Nanobody substitutions at the Prp interface

The target is ribosomal processing cysteine protease Prp from Lachnospiraceae: MISITVCKDKTKGYRELRCEGHALFGYRGSDVVCAAVSVLVINTINGIEQFTEDAFTLDTWSEDETDSSRKPFGRKRGRKDRRQEEQNHIDVKFTEPVSERTTLLMDVLMQGLTEIQSEYGESYVTVTIKEV

The starting nanobody, numbered sequentially like the target, is: QVQLQESGGGLVQAGGSLRLSCAASGRIFSDYPMGWFRQAPGKEREFVAAIRRSGGSTYDADSVKGRFAISRDNAKNTVYLQMNSLKPEDTAVYYCAALKNIVGYRSVDNVAYWGQGTQVTVSS

A model of the two together, with the target as the first chain:
Amino acid sequence: MISITVCKDKTKGYRELRCEGHALFGYRGSDVVCAAVSVLVINTINGIEQFTEDAFTLDTWSEDETDSSRKPFGRKRGRKDRRQEEQNHIDVKFTEPVSERTTLLMDVLMQGLTEIQSEYGESYVTVTIKEV
Amino acid sequence: QVQLQESGGGLVQAGGSLRLSCAASGRIFSDYPMGWFRQAPGKEREFVAAIRRSGGSTYDADSVKGRFAISRDNAKNTVYLQMNSLKPEDTAVYYCAALKNIVGYRSVDNVAYWGQGTQVTVSS
Repeated sequence: MISITVCKDKTKGYRELRCEGHALFGYRGSDVVCAAVSVLVINTINGIEQFTEDAFTLDTWSEDETDSSRKPFGRKRGRKDRRQEEQNHIDVKFTEPVSERTTLLMDVLMQGLTEIQSEYGESYVTVTIKEV
Repeated sequence: QVQLQESGGGLVQAGGSLRLSCAASGRIFSDYPMGWFRQAPGKEREFVAAIRRSGGSTYDADSVKGRFAISRDNAKNTVYLQMNSLKPEDTAVYYCAALKNIVGYRSVDNVAYWGQGTQVTVSS
């Protein structure tokens, strides 16, 4: 399941895109819906980076759900199993009012995400919009 | 296709400074976000710093924040790493990297092209 939070301002436009969930980076396998969400999010951020001059902070990190103290001797899980246990985070914050290009890219992203949520349900993707 | 060659490594005393350069050959240098990674003996290669295609935004590992600064000159096809207040734990081979995309800037799996590496040794 991937959780998406988007913050918007009446004057400045989009302010933040926050994504949390399994399989946000490089996953493939049994959950094609989560893979589609991940590609949409990553492609949009890359497009904003490549085709606009809008300044944004980008913070990405992972946390291991199986706890920090485990160092199993000699036995490793398959790569899919280990990656499915990781919780991944992407946090994008715009520091200035966003351009028309960024607005369009984010609008297209939101259209795609809300369609996936409607089609497959909140067990795959949850989209929350906050207005300020 | 991009070929990357680092320079500017060497031996420096703790508290000192070095500036690394990475010269890129290829017509598409400006098409890549760029980064620096490092690998100490016996450790995994780790993220140091990254910069957008335009040079407008940079991202630093917490361990080097405030001490290292990445920059780029797209006219010269060169990316730089200014390293100040060097510590013995900064001792490593430093690798220039062309990144596949900005989102994965921390990940070695997101690197399209690696440089050859340049040794930085910080003596106490």

All structures and binding effects described here are computed predictions, not measurements.

1. Q: How do p.Arg53Asn and p.Ser57Ile in CDR2, with p.Tyr105Lys in CDR3, affect the starting nanobody, the first reference? A: Predicted affinity is far lower, and no reliable pose emerges. In the reference, Arg53 forms a salt bridge with target Glu49, Tyr105 lies against target Leu58, and Ser57 grazes target Phe56. No single substitution can be blamed.

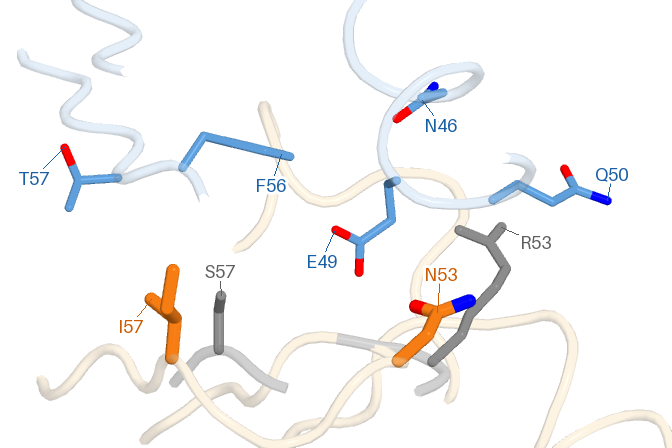
The sites of p.Arg53Asn and p.Ser57Ile are shown with target Glu49, Gln50 and Phe56, with old side chains gray, new ones orange and target residues blue. Dashes in these pictures mark polar contacts in a single prediction; the discussion ignores those that don't recur across predictions.

2. Q: What does p.Ser54Glu do in CDR2? A: It is predicted to be neutral and is not kept. Ser54 only brushes target Glu53, and glutamate finds no lasting partner, so there seems little to lose here.

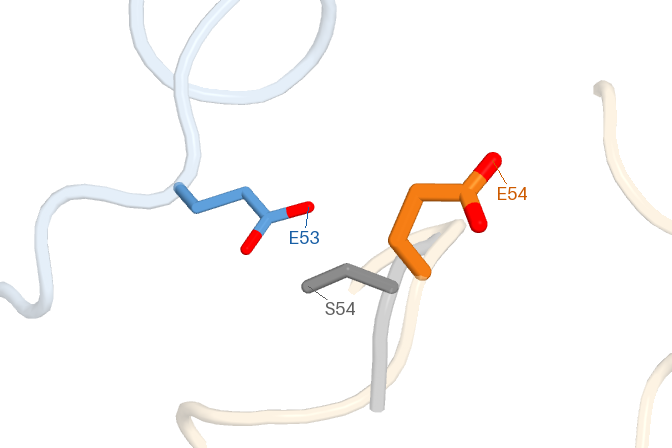
The site of p.Ser54Glu is shown with target Glu53.

3. Q: What happens with p.Arg53Gln alone? A: The variant ranks far lower, with no dependable pose. Glutamine can hydrogen-bond but lacks arginine's charge and reach, so losing the salt bridge to target Glu49 is a likely cause.

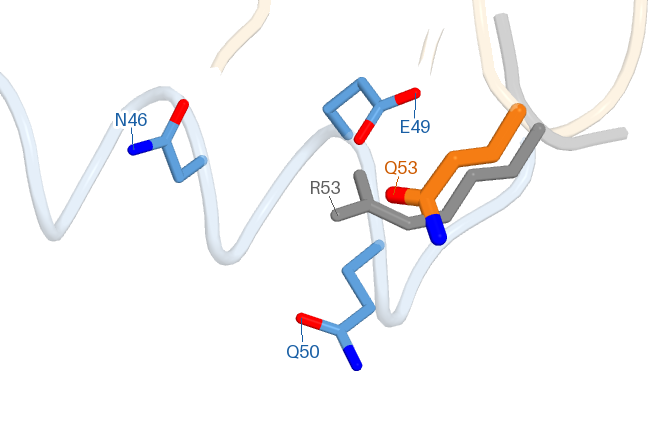
The site of p.Arg53Gln is shown with target Asn46, Glu49 and Gln50.

4. Q: How do p.Arg52Leu and p.Ser54Lys in CDR2 fare with p.Asp109Ala in CDR3? A: Together they are predicted to weaken binding. Leu52 still touches target Glu49 but cannot make arginine's hydrogen bonds to the backbone of target Glu49, Thr52 and Asp54. Lys54 gains a salt bridge to target Glu53, apparently too little to compensate. Neither residue at binder position 109 makes steady contact.

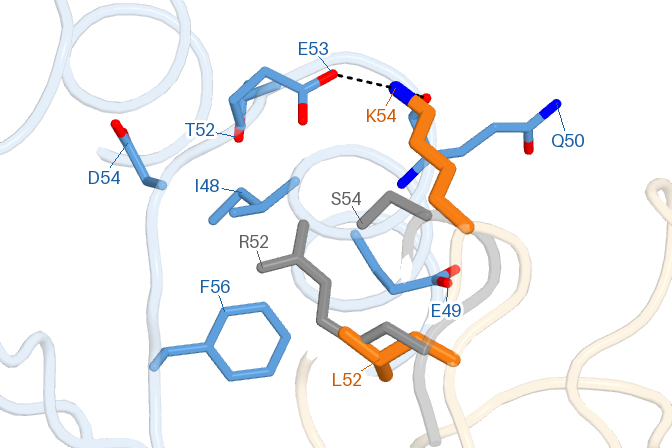
The sites of p.Arg52Leu and p.Ser54Lys are shown with target Glu49, Thr52, Glu53 and Asp54.

5. Q: What is the effect of p.Tyr59Asn in CDR2? A: It is predicted to be beneficial, and this variant becomes the reference. Tyrosine rests on target Thr57 and Leu58, whereas asparagine hydrogen-bonds to the Leu58 backbone. Binder Ser57 and Val103 also gain bonds to target Phe56 and Thr60, though Tyr105 loses its bond to Leu58. The small amide may let the loops settle against this target strand.

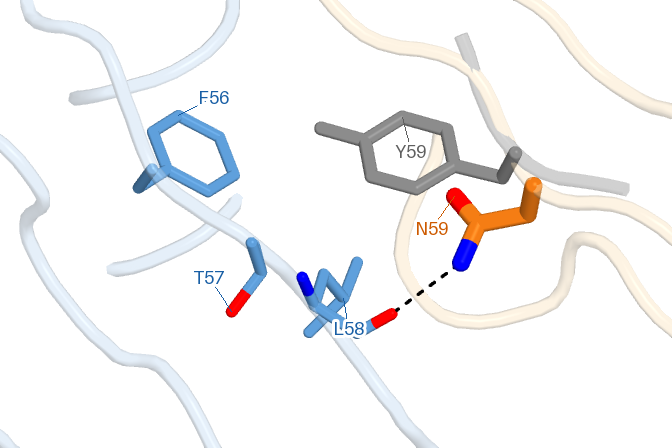
The site of p.Tyr59Asn is shown with target Phe56, Thr57 and Leu58.

6. Q: What follows from p.Arg53Pro with the CDR3 substitutions p.Val103Ile and p.Arg106Leu? A: The variant is predicted to bind far more weakly and has no trustworthy pose. It removes the arginines that pair with target Glu49 and Asp59. That probably masks any effect of enlarging Val103, which sits against target Ile42, Ile45 and Phe73.

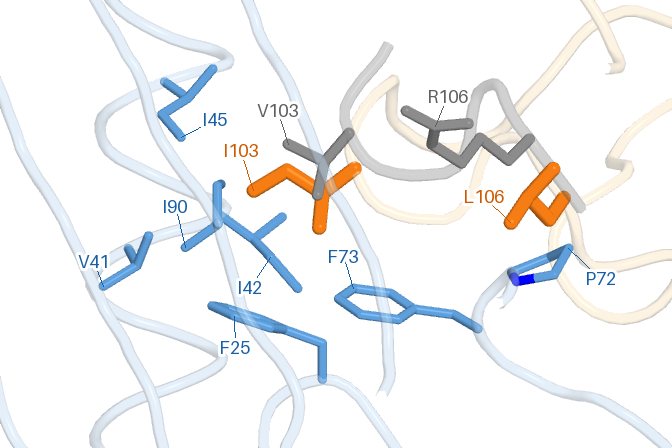
The sites of p.Val103Ile and p.Arg106Leu are shown with target Ile42, Ile45, Pro72 and Phe73.

7. Q: How does the combination of p.Ser54Arg, p.Asn59Tyr and p.Tyr105Phe compare? A: It ranks about level, so the reference stays. Arg54 forms a salt bridge with target Glu53, and Tyr59 trades the backbone bond at target Leu58 for one at Phe56. Phe105 still lies on Leu58 but lacks the hydroxyl to bond with target Asp59. Gains and losses may cancel.

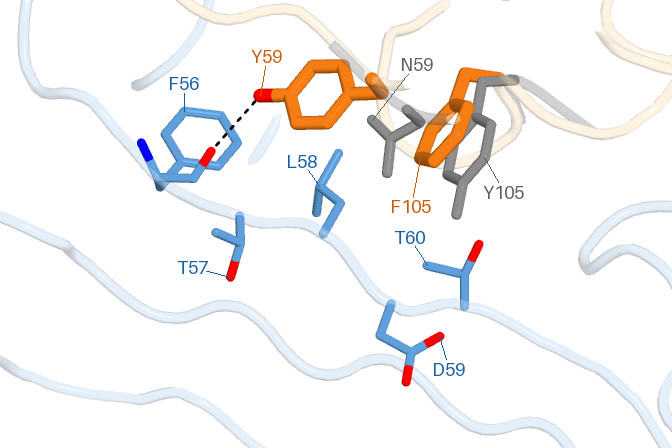
The sites of p.Tyr105Phe and p.Asn59Tyr are shown with target Phe56 through Thr60.

8. Q: What does p.Tyr105Leu do by itself? A: Predicted affinity is much lower. Tyrosine covers target Leu58 and Thr60 and bonds to Asp59, while leucine hardly reaches Leu58. Neighbouring binder Arg106 also loses its salt bridge to Asp59. Hydrophobicity alone seems insufficient, and the broad ring may brace CDR3.

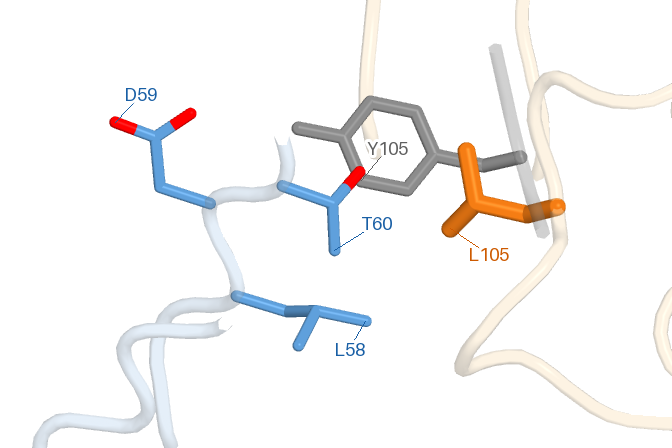
The site of p.Tyr105Leu is shown with target Leu58, Asp59 and Thr60.

9. Q: What is the result of p.Pro33Arg in CDR1? A: It is predicted to be strongly deleterious. Proline only skims target Glu49, whereas arginine forms a salt bridge with it and bonds to the backbone of target Asn46. However, binder Arg52 and Ser57 lose hydrogen bonds to the target backbone. Another large cation near Glu49 may crowd those already there.

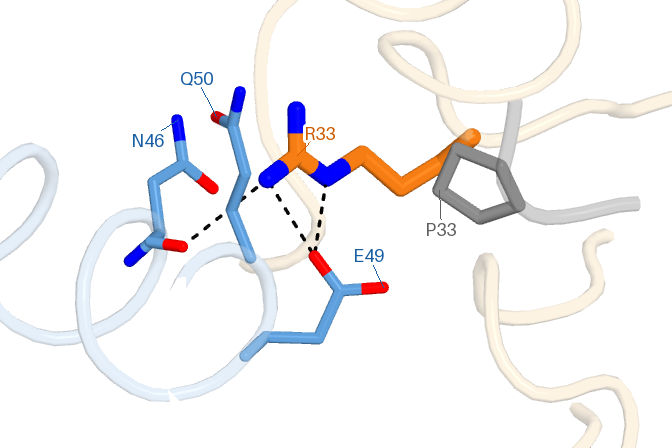
The site of p.Pro33Arg is shown with target Asn46, Glu49 and Gln50.

10. Q: How do p.Arg53Leu, p.Ser57Thr and p.Tyr105Phe perform together? A: The variant ranks far below the reference. Leu53 keeps its backbone bond and packing with target Glu49 but cannot form the salt bridge. Thr57 loses serine's bond to target Phe56, and Phe105 touches target Asp59 without bonding. Given variant 3, arginine's loss is the main suspect, though it is not isolated here.

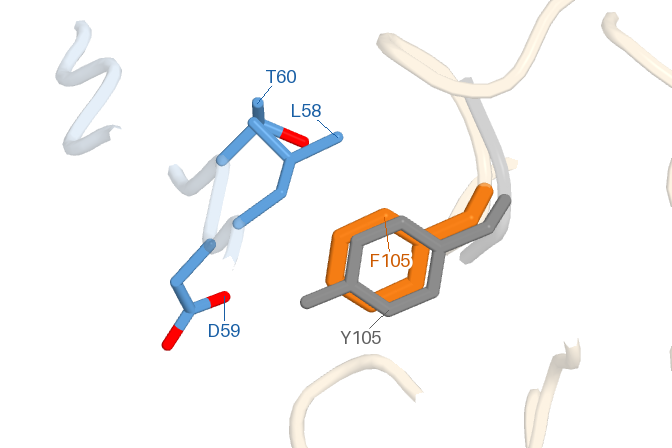
The site of p.Tyr105Phe is shown with target Leu58, Asp59 and Thr60.

11. Q: What about p.Arg52Glu and p.Asn59Thr, with p.Ile102Asn in CDR3? A: They are predicted to weaken binding greatly, leaving the pose uncertain. Glu52 would put a negative charge near target Glu49, Thr59 replaces the amide bonded to target Leu58, and Asn102 removes a hydrophobic side chain lying on both. Any of these could contribute.

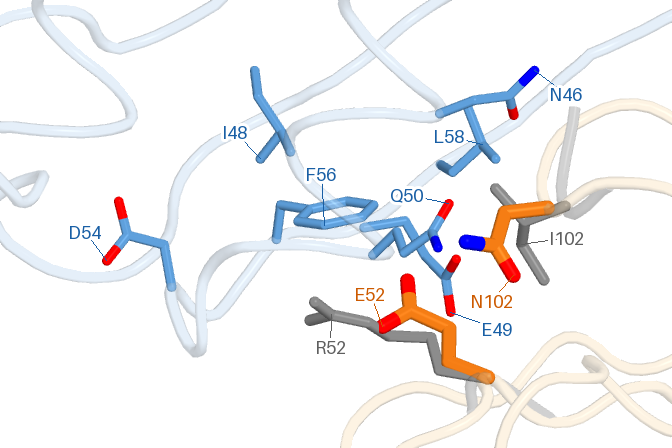
With the variant laid onto the earlier pose, p.Arg52Glu and p.Ile102Asn are shown with target Glu49, Asp54, Phe56 and Leu58.

12. Q: What does p.Val103Tyr do? A: Predicted affinity is higher, making this variant the reference. Valine contacts target Ile42, Ile45 and Phe73. Tyrosine keeps Ile42 and reaches target Ile90, and its backbone bonds to target Asn46 instead of Thr60. The pose shifts, moving binder Arg52's hydrogen bonding to target Phe56. This hydrophobic patch appears to have room for a ring.

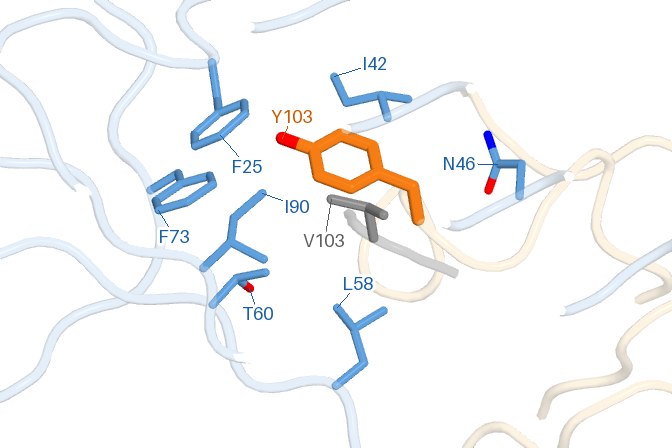
The site of p.Val103Tyr is shown with target Ile42, Asn46, Phe73 and Ile90.

13. Q: How does a variant with p.Pro33His, p.Arg53Lys and p.Arg106Asp fare? A: It is predicted to bind much more weakly, and no convincing pose is found. In the reference, Pro33 rests on target Glu49, Arg106 bonds to target Thr60, and Arg53 pairs with target Glu53 while bonding to the nearby backbone. Lysine keeps the charge but offers fewer hydrogen bonds, and Asp106 may repel target Asp59. Their effects cannot be separated.

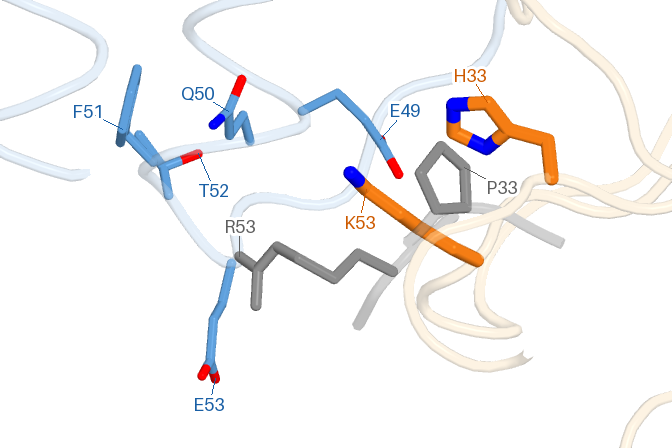
The sites of p.Arg53Lys and p.Pro33His are shown with target Glu49 through Glu53.

14. Q: What comes of p.Arg52Gly and p.Thr58Val in CDR2, with p.Tyr103Trp? A: The set is predicted to strengthen binding and becomes the reference. Trp103 keeps tyrosine's contacts and adds target Phe25, Ile45, Leu58, Thr60 and Phe73. Where Thr58 has no steady contact, Val58 packs against target Leu58 and pairs with it backbone to backbone. Gly52 gives up arginine's hold on target Phe56, while binder Arg53 regains its salt bridge to target Glu49. Fuller hydrophobic packing is a plausible cause, but no substitution can be credited alone.

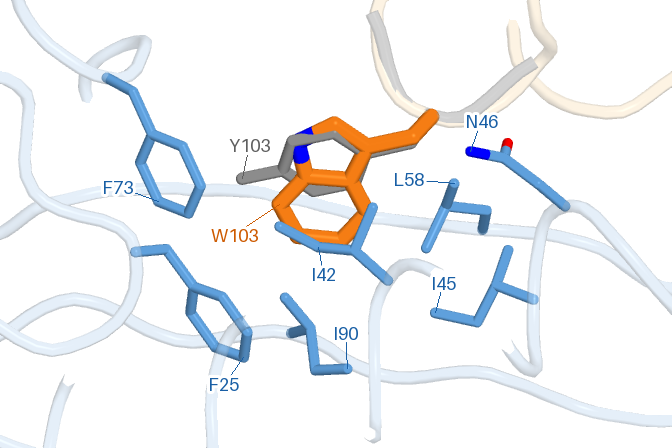
The site of p.Tyr103Trp is shown with target Phe25, Ile42, Ile45, Leu58, Phe73 and Ile90.

15. Q: What is the effect of p.Tyr105Pro? A: The variant ranks much lower. Tyr105 lies on target Leu58 and bonds to its backbone, whereas proline makes no lasting contact. The pose shifts and binder Trp103 loses target Thr60 and Phe73, suggesting that tyrosine supports its neighbour.

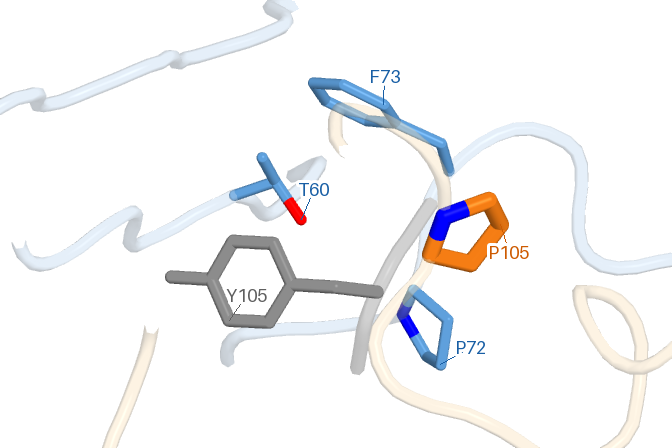
With the old binder laid onto the new pose, p.Tyr105Pro is shown with target Thr60, Pro72 and Phe73.

16. Q: And p.Tyr105Arg? A: This substitution is predicted to be highly deleterious. Arginine scarcely touches target Leu58, and binder Pro33, Val58 and Asn101 lose packing, although Ser54 gains hydrogen bonds. A flexible, charged chain seems a poor substitute for the ring.

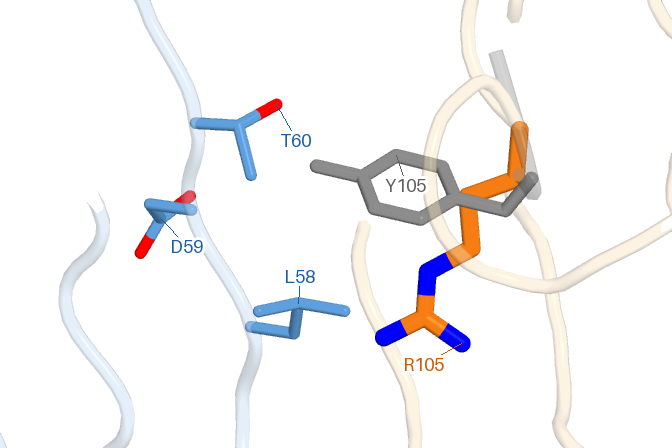
The site of p.Tyr105Arg is shown with target Leu58, Asp59 and Thr60.

17. Q: What does p.Tyr105Thr do? A: Predicted affinity is lower. Threonine has a hydroxyl but is probably too short to reach target Leu58, and it holds no steady contact. The pose shifts, with binder Trp103 losing target Phe73 and Arg106 losing its bond to the target Thr60 backbone.

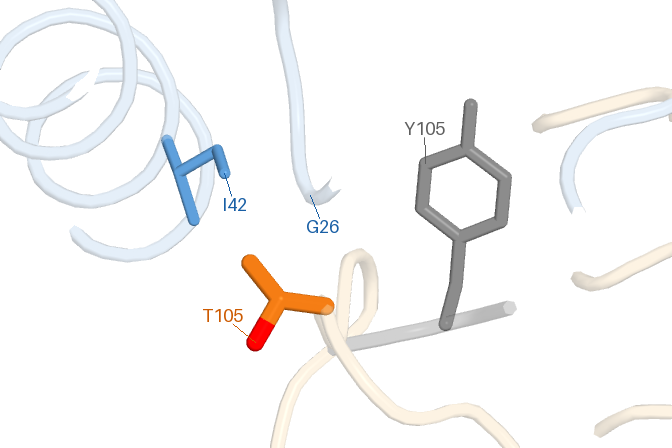
With the old binder laid onto the new pose, p.Tyr105Thr is shown with target Gly26 and Ile42.

The best design overall is variant 14, which has a confidently modelled interface and is predicted to bind far more tightly than the start. It carries p.Arg52Gly, p.Thr58Val, p.Tyr59Asn and p.Val103Trp: QVQLQESGGGLVQAGGSLRLSCAASGRIFSDYPMGWFRQAPGKEREFVAAIGRSGGSVNDADSVKGRFAISRDNAKNTVYLQMNSLKPEDTAVYYCAALKNIWGYRSVDNVAYWGQGTQVTVSS

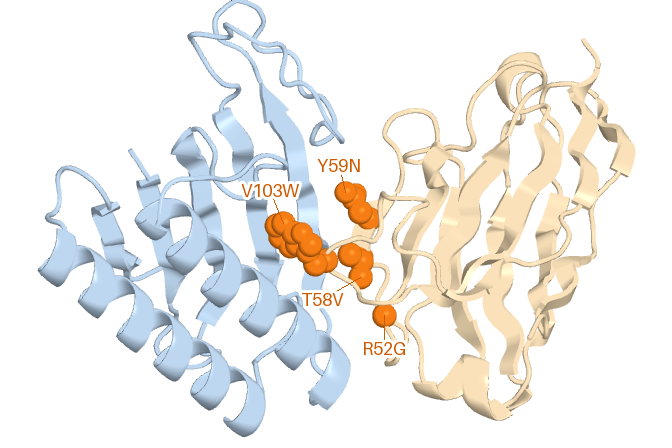
The final complex is shown with the target pale blue, the binder pale orange and side chains that differ from the start as orange spheres.

Against Prp, the predictions favor a large aromatic at binder position 103, filling the hydrophobic patch around target Phe25, Ile42, Ile45, Phe73 and Ile90. They favor arginine at 53, facing target Glu49, since every variant replacing it ranks far lower. At 105 they favor tyrosine lying on target Leu58, with phenylalanine tolerated in one combination. Along the same target strand, the best design uses Val58 for packing and backbone pairing, Asn59 for hydrogen bonds and Arg106 for contacts with target Asp59 and Thr60, though only Asn59 is tested alone.

Binder position 54 appears tolerant, and Arg52 is dispensable in the final combination. The predictions argue against non-aromatic residues at 105, arginine at 33, and adding a salt bridge at the expense of neighbouring backbone hydrogen bonds.